# Nanobody edits against a Knr4/Smi1-like protein

The target is a Knr4/Smi1-like domain-containing protein from Bacteroidota.

Target sequence: MTEFTLKWRFTEEEYDCLPEQHLNEFKPLDKVGAEFLADFLSDCKVHSKLPFKNGMFRNLDKAKILENNDKEITKWLYQRTIPFEKEVFLSWDGNNGMITKWKFVVKYWNSIFYGGADDLTVFDQSLEWILFFFHEDEIHFGTNKNYEPIAEFDEEWFVI

Starting nanobody, numbered sequentially along the chain: AVQLQASGGGFVQPGGSLRLSCAASGFTHLLSIDGWFRQAPGKEREFVSAIGRLPEKTYYADSVKGRFTISRDNSKNTVYLQMNSLRAEDTATYYCARNLRLFVSALLTPSGYDVWGQGTQVTVSS

This is the structural model for those sequences.
């Protein structure tokens, strides 16, 4: 975390300070790793059209970020049915990348993404889905799997 | 499980060339990096070169830039290290390695790699 440019989002009192045990699961990439991840997305042309290259995903879903809907966004993310312990890659740009677990993207998305400032792409090693946070306060989910989002939100796992 | 087999080492005079091969068996992720490391007697294992599968980006230690070339043949699941203009200080056991969890640690250090092949000896001497 020491060299991570966006560290202040998770450690300063003016923002949502994360408990140390959760912060330890955030693994920022160095410059080489962040560039490699951003170049991967570019070479695959993921964002050659927004939110995704035409025909990249069979199933698309979207949520809008509004002034008072943070809990609804958290529920929408929870409902993507991605395993909570799944290791995921985060790419803001060629200088900023990170590895963490999906459960922390669900729990801390509003510290990870700042509207107006960020575009953020989230995916895993399967390459079967991509989550895209767009700077105009939209979240886009694309997947090639047939799935049904979870209808119920289990608030109890957020206590830990 | 992924297994790596390094080969192609040998004895060569200064200024000579060798080509190392690292053949992989088992599943290969598109988002992966293969690396070459070397270890001289009494020294720590050090980074030599690495290549990403997609994107196909290459990385070199400063000590080998311009002399060594890393490449990949995906049809054979094999990574090559072409070593030209060899020097006595290039004498070492060379290891190939693969990062299966791409970004767990620094990509240019041994701790960034999950799977290692057996070493192949390169000896550069008059």

All structures and binding outcomes here are computed predictions, and none rests on an experiment.

## Mutant 1: F103R

The binder's Phe103, in CDR3, rests against Ile99 on a target strand. With arginine in its place, the nanobody is predicted to bind more weakly, so the starting design remains the parent sequence, on which the next edit is made. The mutant has no reliably modelled pose. A charged side chain is probably a poor partner for hydrophobic isoleucine.

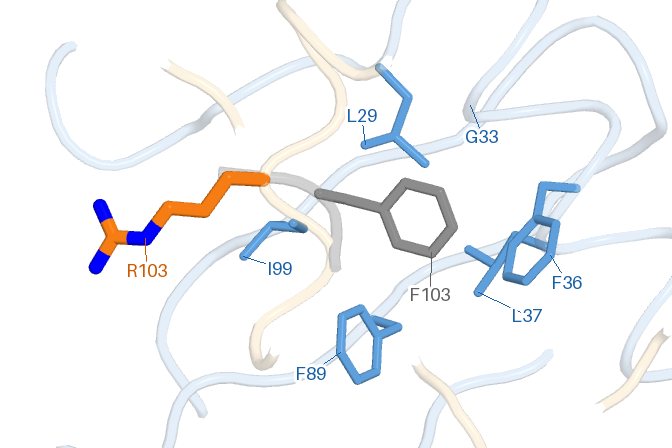
F103R near the target's Phe36, Phe89 and Ile99, with the old side chain gray, the new one orange and target residues blue. These views use one predicted model apiece and draw its polar contacts as dashes; some don't hold up in repeat predictions, and the text doesn't count them.

## Mutant 2: L54I+S105N

Leu54 in CDR2 touches the target's helical Phe40, while Ser105 in CDR3 has no steady partner. The double mutant is predicted to bind far more tightly and becomes the parent sequence.

Ile54 keeps Phe40 and also reaches Asp43. Asn105 lies against the target's loop residues Leu29 and Asp30 and hydrogen-bonds to the backbone of Pro28 and Asp30. Elsewhere in the binder, Pro55 gains contact with Asp43 and Ala106 gains a backbone hydrogen bond to Asp30, while Leu31 loses its bond to Gln125. The new amide plausibly fastens CDR3 to the loop, but neither edit can be credited alone.

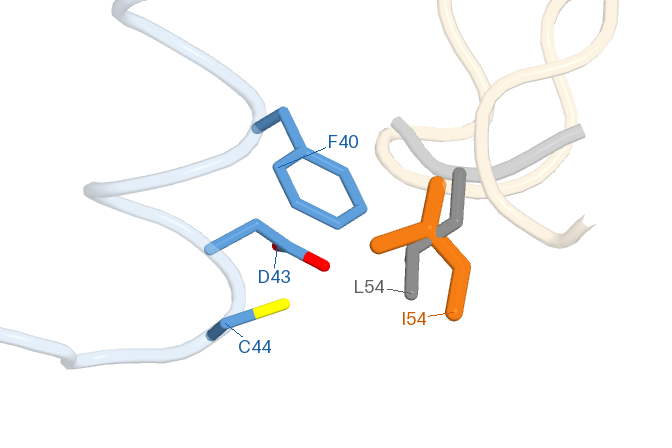
L54I beside the target's Phe40, Asp43 and Cys44.

## Mutant 3: I33E+F103Y

Ile33 in CDR1 contacts the target's Phe36, and Phe103 in CDR3 contacts Ile99. Replacing both is expected to give a far weaker binder, and neither edit is kept. No dependable pose emerges. Burying a carboxylate or a hydroxyl against nonpolar side chains could be costly, though their effects cannot be separated here.

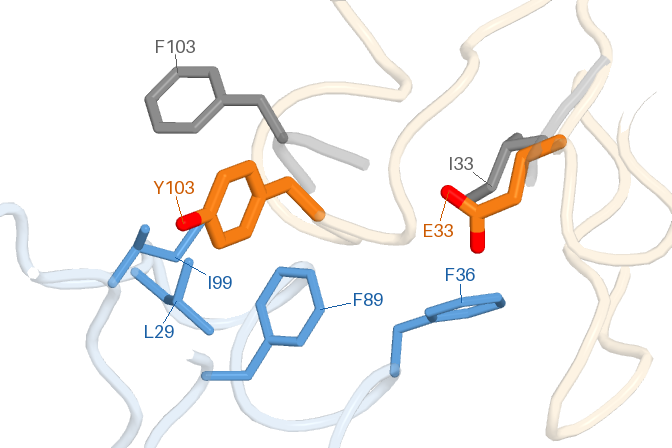
I33E+F103Y laid onto the parent's pose, with the target's Leu29, Phe36, Phe89 and Ile99.

## Mutant 4: Y59A

Tyr59 in CDR2 leans on the target's helical Val32. Cut back to alanine, it leaves a mutant that is predicted to bind far worse, so tyrosine stays. The complex cannot be modelled with confidence. A methyl group is presumably too small to cover the surface that the ring covers.

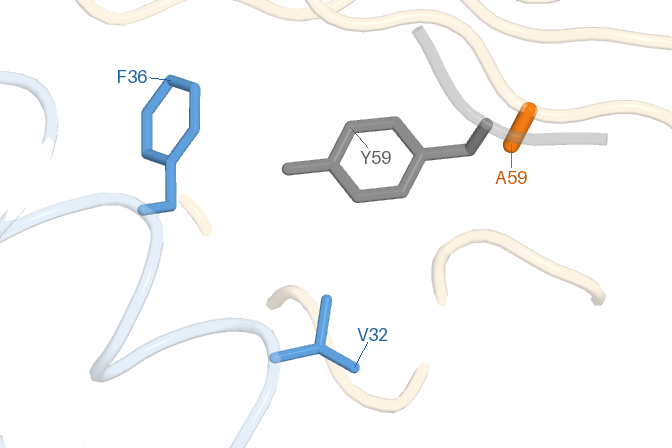
Y59A with the target's Val32 and Phe36.

## Mutant 5: N105Y

The binder's Asn105 hydrogen-bonds to the target backbone at Pro28 and Asp30. The tyrosine mutant is predicted to bind more weakly and is set aside. Tyr105 only grazes Asp30, and the hydrogen bonds at this position are gone. The large ring likely cannot put a polar group where the short amide does.

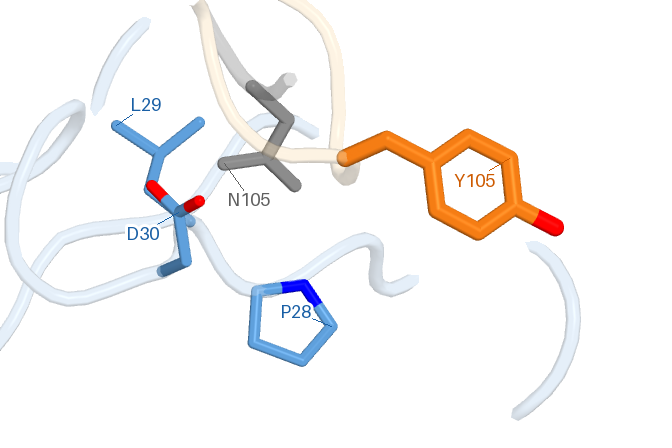
N105Y beside the target's Pro28, Leu29 and Asp30.

## Mutant 6: L31H

Leu31 in CDR1 sits against the target's Phe40 and Phe89, where helix meets strand. Histidine here is expected to make a weaker binder, and the parent sequence stands.

His31 merely brushes Phe36, Phe40, Gln125 and Leu127. The binder's Leu107 gains Phe36, but its Leu30 loses Leu127 and its Phe103 loses Ile99. A flat, polar imidazole seems to fit this hydrophobic patch less well than leucine.

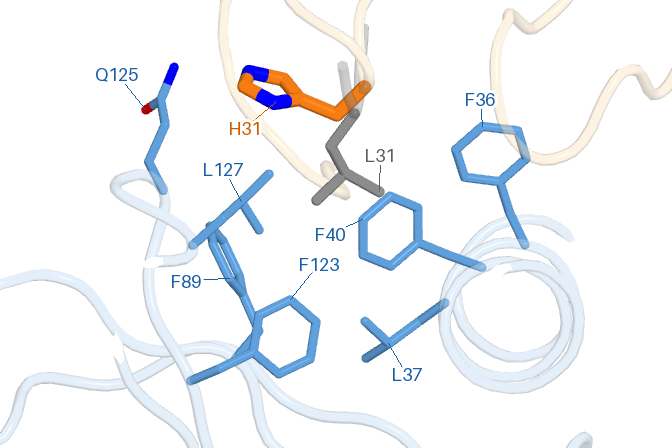
L31H among the target's Phe36, Phe40, Phe89, Gln125 and Leu127.

## Mutant 7: L31P

The same Leu31, in contact with the target's Phe40 and Phe89, now becomes proline. This mutant is predicted to bind far more weakly, so leucine is retained. There is no trustworthy pose to inspect. Proline lacks leucine's reach toward the aromatic rings and may also distort the CDR1 backbone.

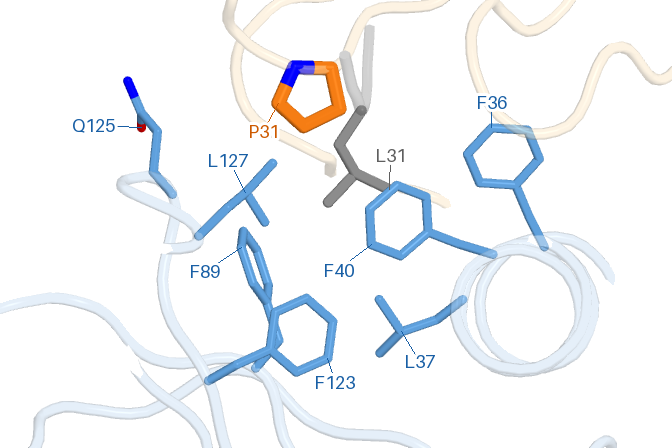
L31P laid onto the parent's pose, near the target's Phe36, Phe40, Phe89 and Phe123.

## Mutant 8: I54R

Ile54 in CDR2 touches the target's Phe40 and Asp43. With arginine there, the nanobody is predicted to bind far worse, and the edit is dropped. A salt bridge to Asp43 might look attractive, but no reliable pose supports one. Compact hydrophobic contact with Phe40 probably matters more than the neighboring charge.

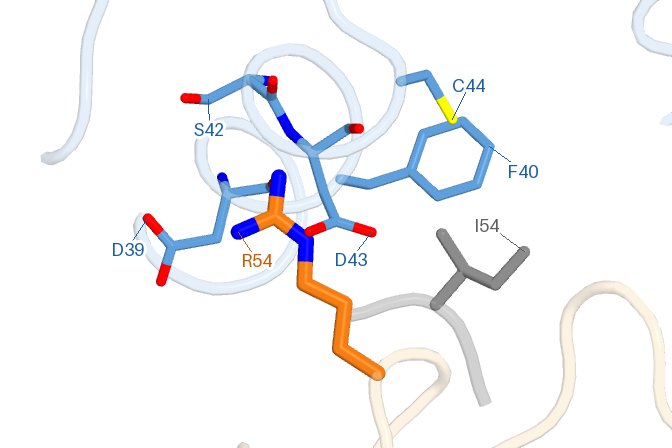
I54R laid onto the parent's pose, with the target's Asp39, Phe40, Asp43 and Cys44.

## Mutant 9: A106G

Ala106 in CDR3 makes a backbone hydrogen bond to the target's Asp30. Without its methyl group, the nanobody is predicted to bind more tightly, and A106G joins the parent sequence.

Gly106 keeps the same bond, and the binder's His29 gains contact with the target's Leu127. The local contacts do not explain the improvement. Glycine may let the loop adopt its bound shape with less strain.

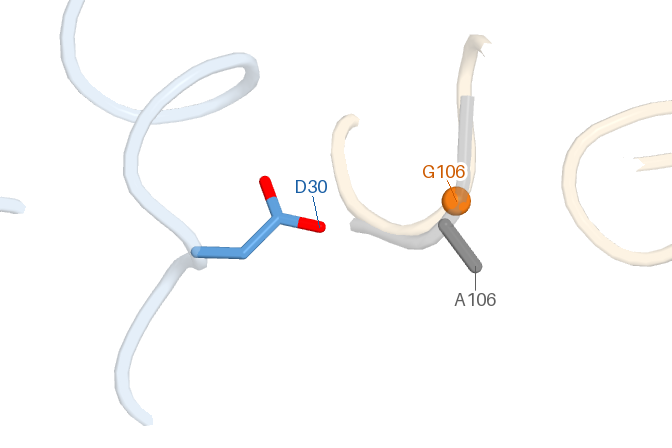
A106G next to the target's Asp30.

## Mutant 10: P55H

Pro55 in CDR2 nestles against the target's helical Phe36, Asp39, Phe40 and Asp43. The histidine version is expected to be a weaker binder and is not carried forward.

His55 keeps these partners except Asp39, and the binder's Ile54 loses Asp43. Farther away in the binder, Val104 gains Phe36, while His29 loses Leu127 and trades its hydrogen bond with the Gln125 backbone for another to that residue. Proline's small, rigid ring likely fits the helix more closely.

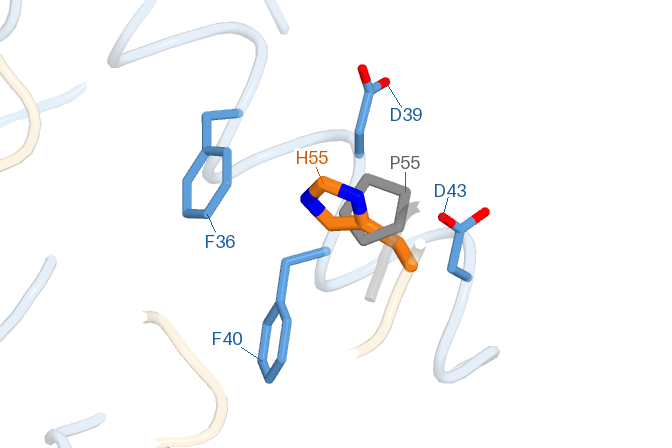
P55H against the target's Phe36, Asp39, Phe40 and Asp43.

## Mutant 11: Y59I

The binder's Tyr59, which covers the target's Val32, becomes isoleucine. The result is predicted to bind worse, leaving the parent sequence unchanged.

Ile59 touches Phe36 instead of Val32. The binder's Lys57 and Phe103 also gain helix contacts, but its His29 and Leu30 lose their packing against the target loop bearing Gln125 and Leu127. Taken with Y59A, this suggests that hydrophobicity is not enough and that the ring's reach matters.

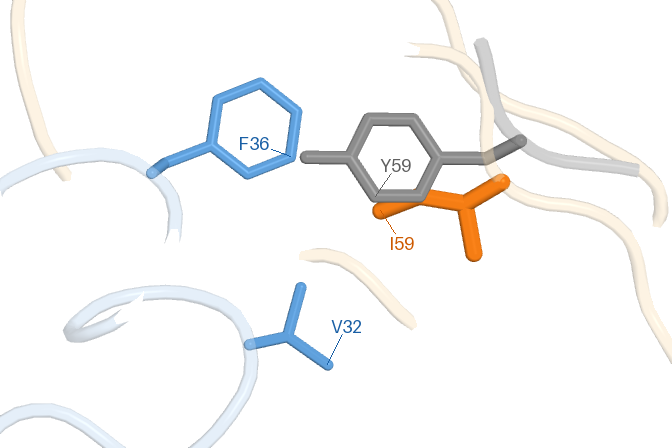
Y59I with the target's Val32 and Phe36.

## Mutant 12: I33R

Ile33 in CDR1 rests on the target's Phe36. An arginine here is predicted to make the nanobody bind more weakly, so isoleucine remains.

Arg33 still touches Phe36. In CDR3, Leu102 gains the target's Leu127, and Phe103 gains Phe36 and Leu37, but the binder's His29 loses its hold on Gln125 and Leu127. The long, charged side chain may displace CDR1. A preference for a nonpolar residue would also fit I33E+F103Y.

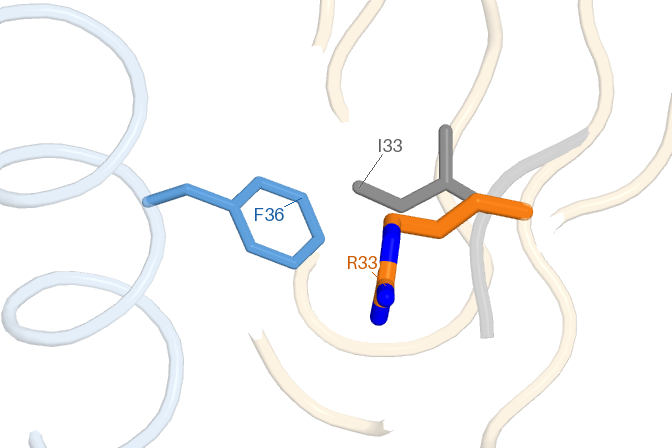
I33R beside the target's Phe36.

## Mutant 13: N105R

Arginine replaces the binder's Asn105, which lies along the target loop from Pro28 to Asp30 and bonds to its backbone. A weaker binder is expected, and asparagine is kept.

Arg105 only skims Lys27 and Pro28, and the binder's Gly106 loses its bond to Asp30. As with tyrosine, the side chain appears too long for a close approach to the target backbone.

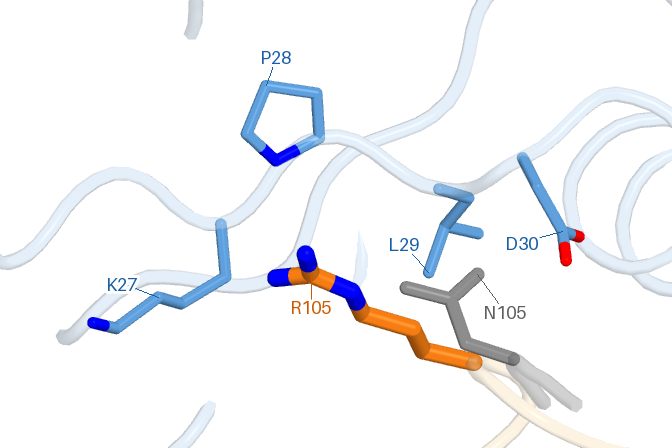
N105R along the target's Lys27, Pro28, Leu29 and Asp30.

## Mutant 14: P55E

The binder's Pro55 touches the target's Phe36, Asp39, Phe40 and Asp43. With glutamate there, the mutant is predicted to bind far more weakly and is discarded.

Glu55 retains only Asp43, bringing like charges together, and the binder's Lys57 loses its salt bridge to Glu35. Repulsion on top of lost aromatic contact would explain why glutamate fares worse than histidine.

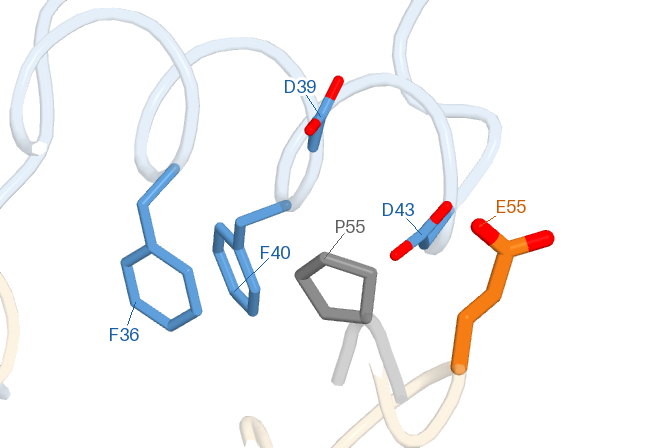
P55E with the target's Phe36, Asp39, Phe40 and Asp43.

## Mutant 15: P55R+N105M

In the binder, Pro55 meets the target helix around Phe40, and Asn105 bonds to the target backbone at Pro28 and Asp30. Changed together, they give a mutant predicted to bind far worse, and neither edit is adopted.

Its pose is uncertain. Methionine cannot reproduce the amide's hydrogen bonds, and arginine may be too bulky despite the nearby aspartates. Either edit, or both, could be responsible.

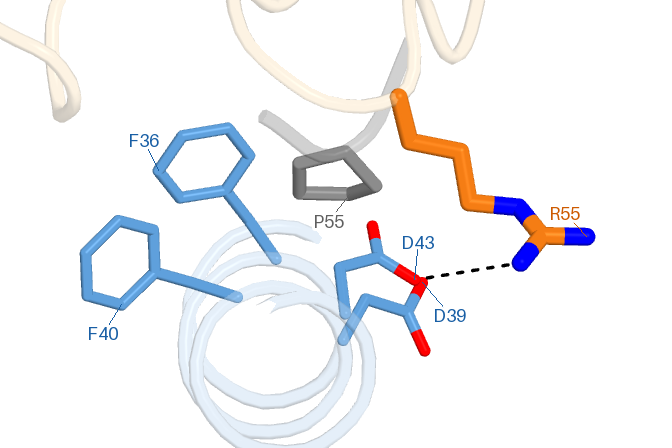
P55R near the target's Phe36, Asp39, Phe40 and Asp43.

## Mutant 16: I54Y

Tyrosine replaces the binder's Ile54, which contacts the target's Phe40 and Asp43. This mutant is expected to be a weaker binder, so the parent sequence keeps isoleucine.

Tyr54 holds both partners, adds Cys44 and hydrogen-bonds to the Asp43 backbone. The binder's Phe103 gains helix contacts too, yet its His29 and Leu30 lose their packing on the loop bearing Gln125 and Leu127. A larger residue may tilt the nanobody, so that local gains cost more elsewhere.

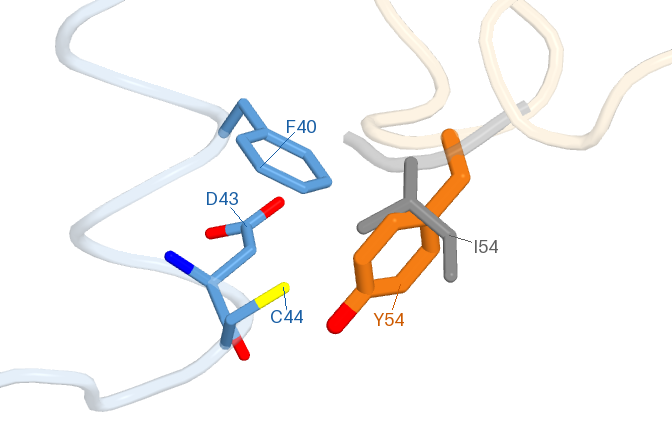
I54Y beside the target's Phe40, Asp43 and Cys44.

## Mutant 17: V104F

Val104 in CDR3 touches the target's Leu29 and Gly33. With phenylalanine, the nanobody is predicted to bind better, and the edit enters the parent sequence.

Phe104 keeps Leu29 and, in place of Gly33, reaches Phe36, Leu37 and Phe89. The ring probably fills a hydrophobic hollow between loop, helix and strand that valine only partly occupies.

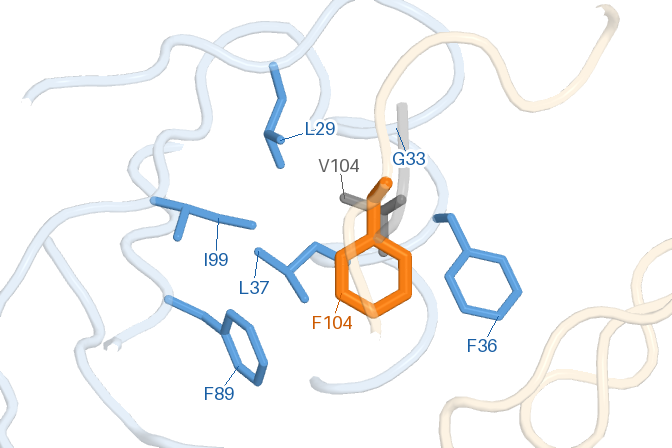
V104F among the target's Leu29, Gly33, Phe36, Leu37 and Phe89.

## What this target wants from a binder

The best design of the series carries L54I+V104F+S105N+A106G and is predicted to bind far more tightly than the start, with a confidently modelled interface.

Final sequence: AVQLQASGGGFVQPGGSLRLSCAASGFTHLLSIDGWFRQAPGKEREFVSAIGRIPEKTYYADSVKGRFTISRDNSKNTVYLQMNSLRAEDTATYYCARNLRLFFNGLLTPSGYDVWGQGTQVTVSS

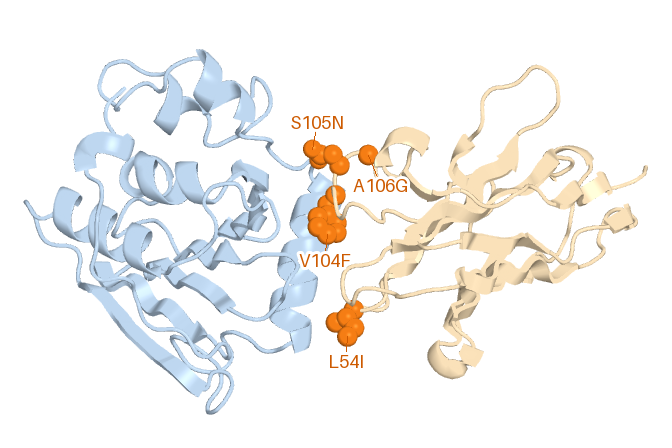
The whole final complex, with the target pale blue, the binder pale orange and the side chains that differ from the start as orange spheres.

The predictions favor well-fitted nonpolar side chains over the target's Phe36, Phe40 and Phe89. The binder supplies aliphatic Leu31, Ile33 and Ile54, compact Pro55 and aromatic Phe104. Its Tyr59 and Phe103 extend the coverage to the target's Val32 and Ile99, and rings are favored over the replacements tried at both.

Along the target backbone from Pro28 to Asp30, the predictions favor a short hydrogen-bonding amide at binder position 105, followed by glycine. The modelled interface also has salt bridges from the binder's Lys57 to Glu35 and Asp39 and from its Arg101 to Glu87, though no edit tests them directly.

They disfavor charged or polar replacements in the hydrophobic contacts, notably an acid at position 55 beside the target's Asp43. They also disfavor proline at 31, truncation at 59, and long or bulky residues at 54 and 105. New contacts need to be weighed against the whole interface, since several mutants that add them while loosening the binder's His29 or Leu30 from the target's Gln125 and Leu127 are predicted to bind worse.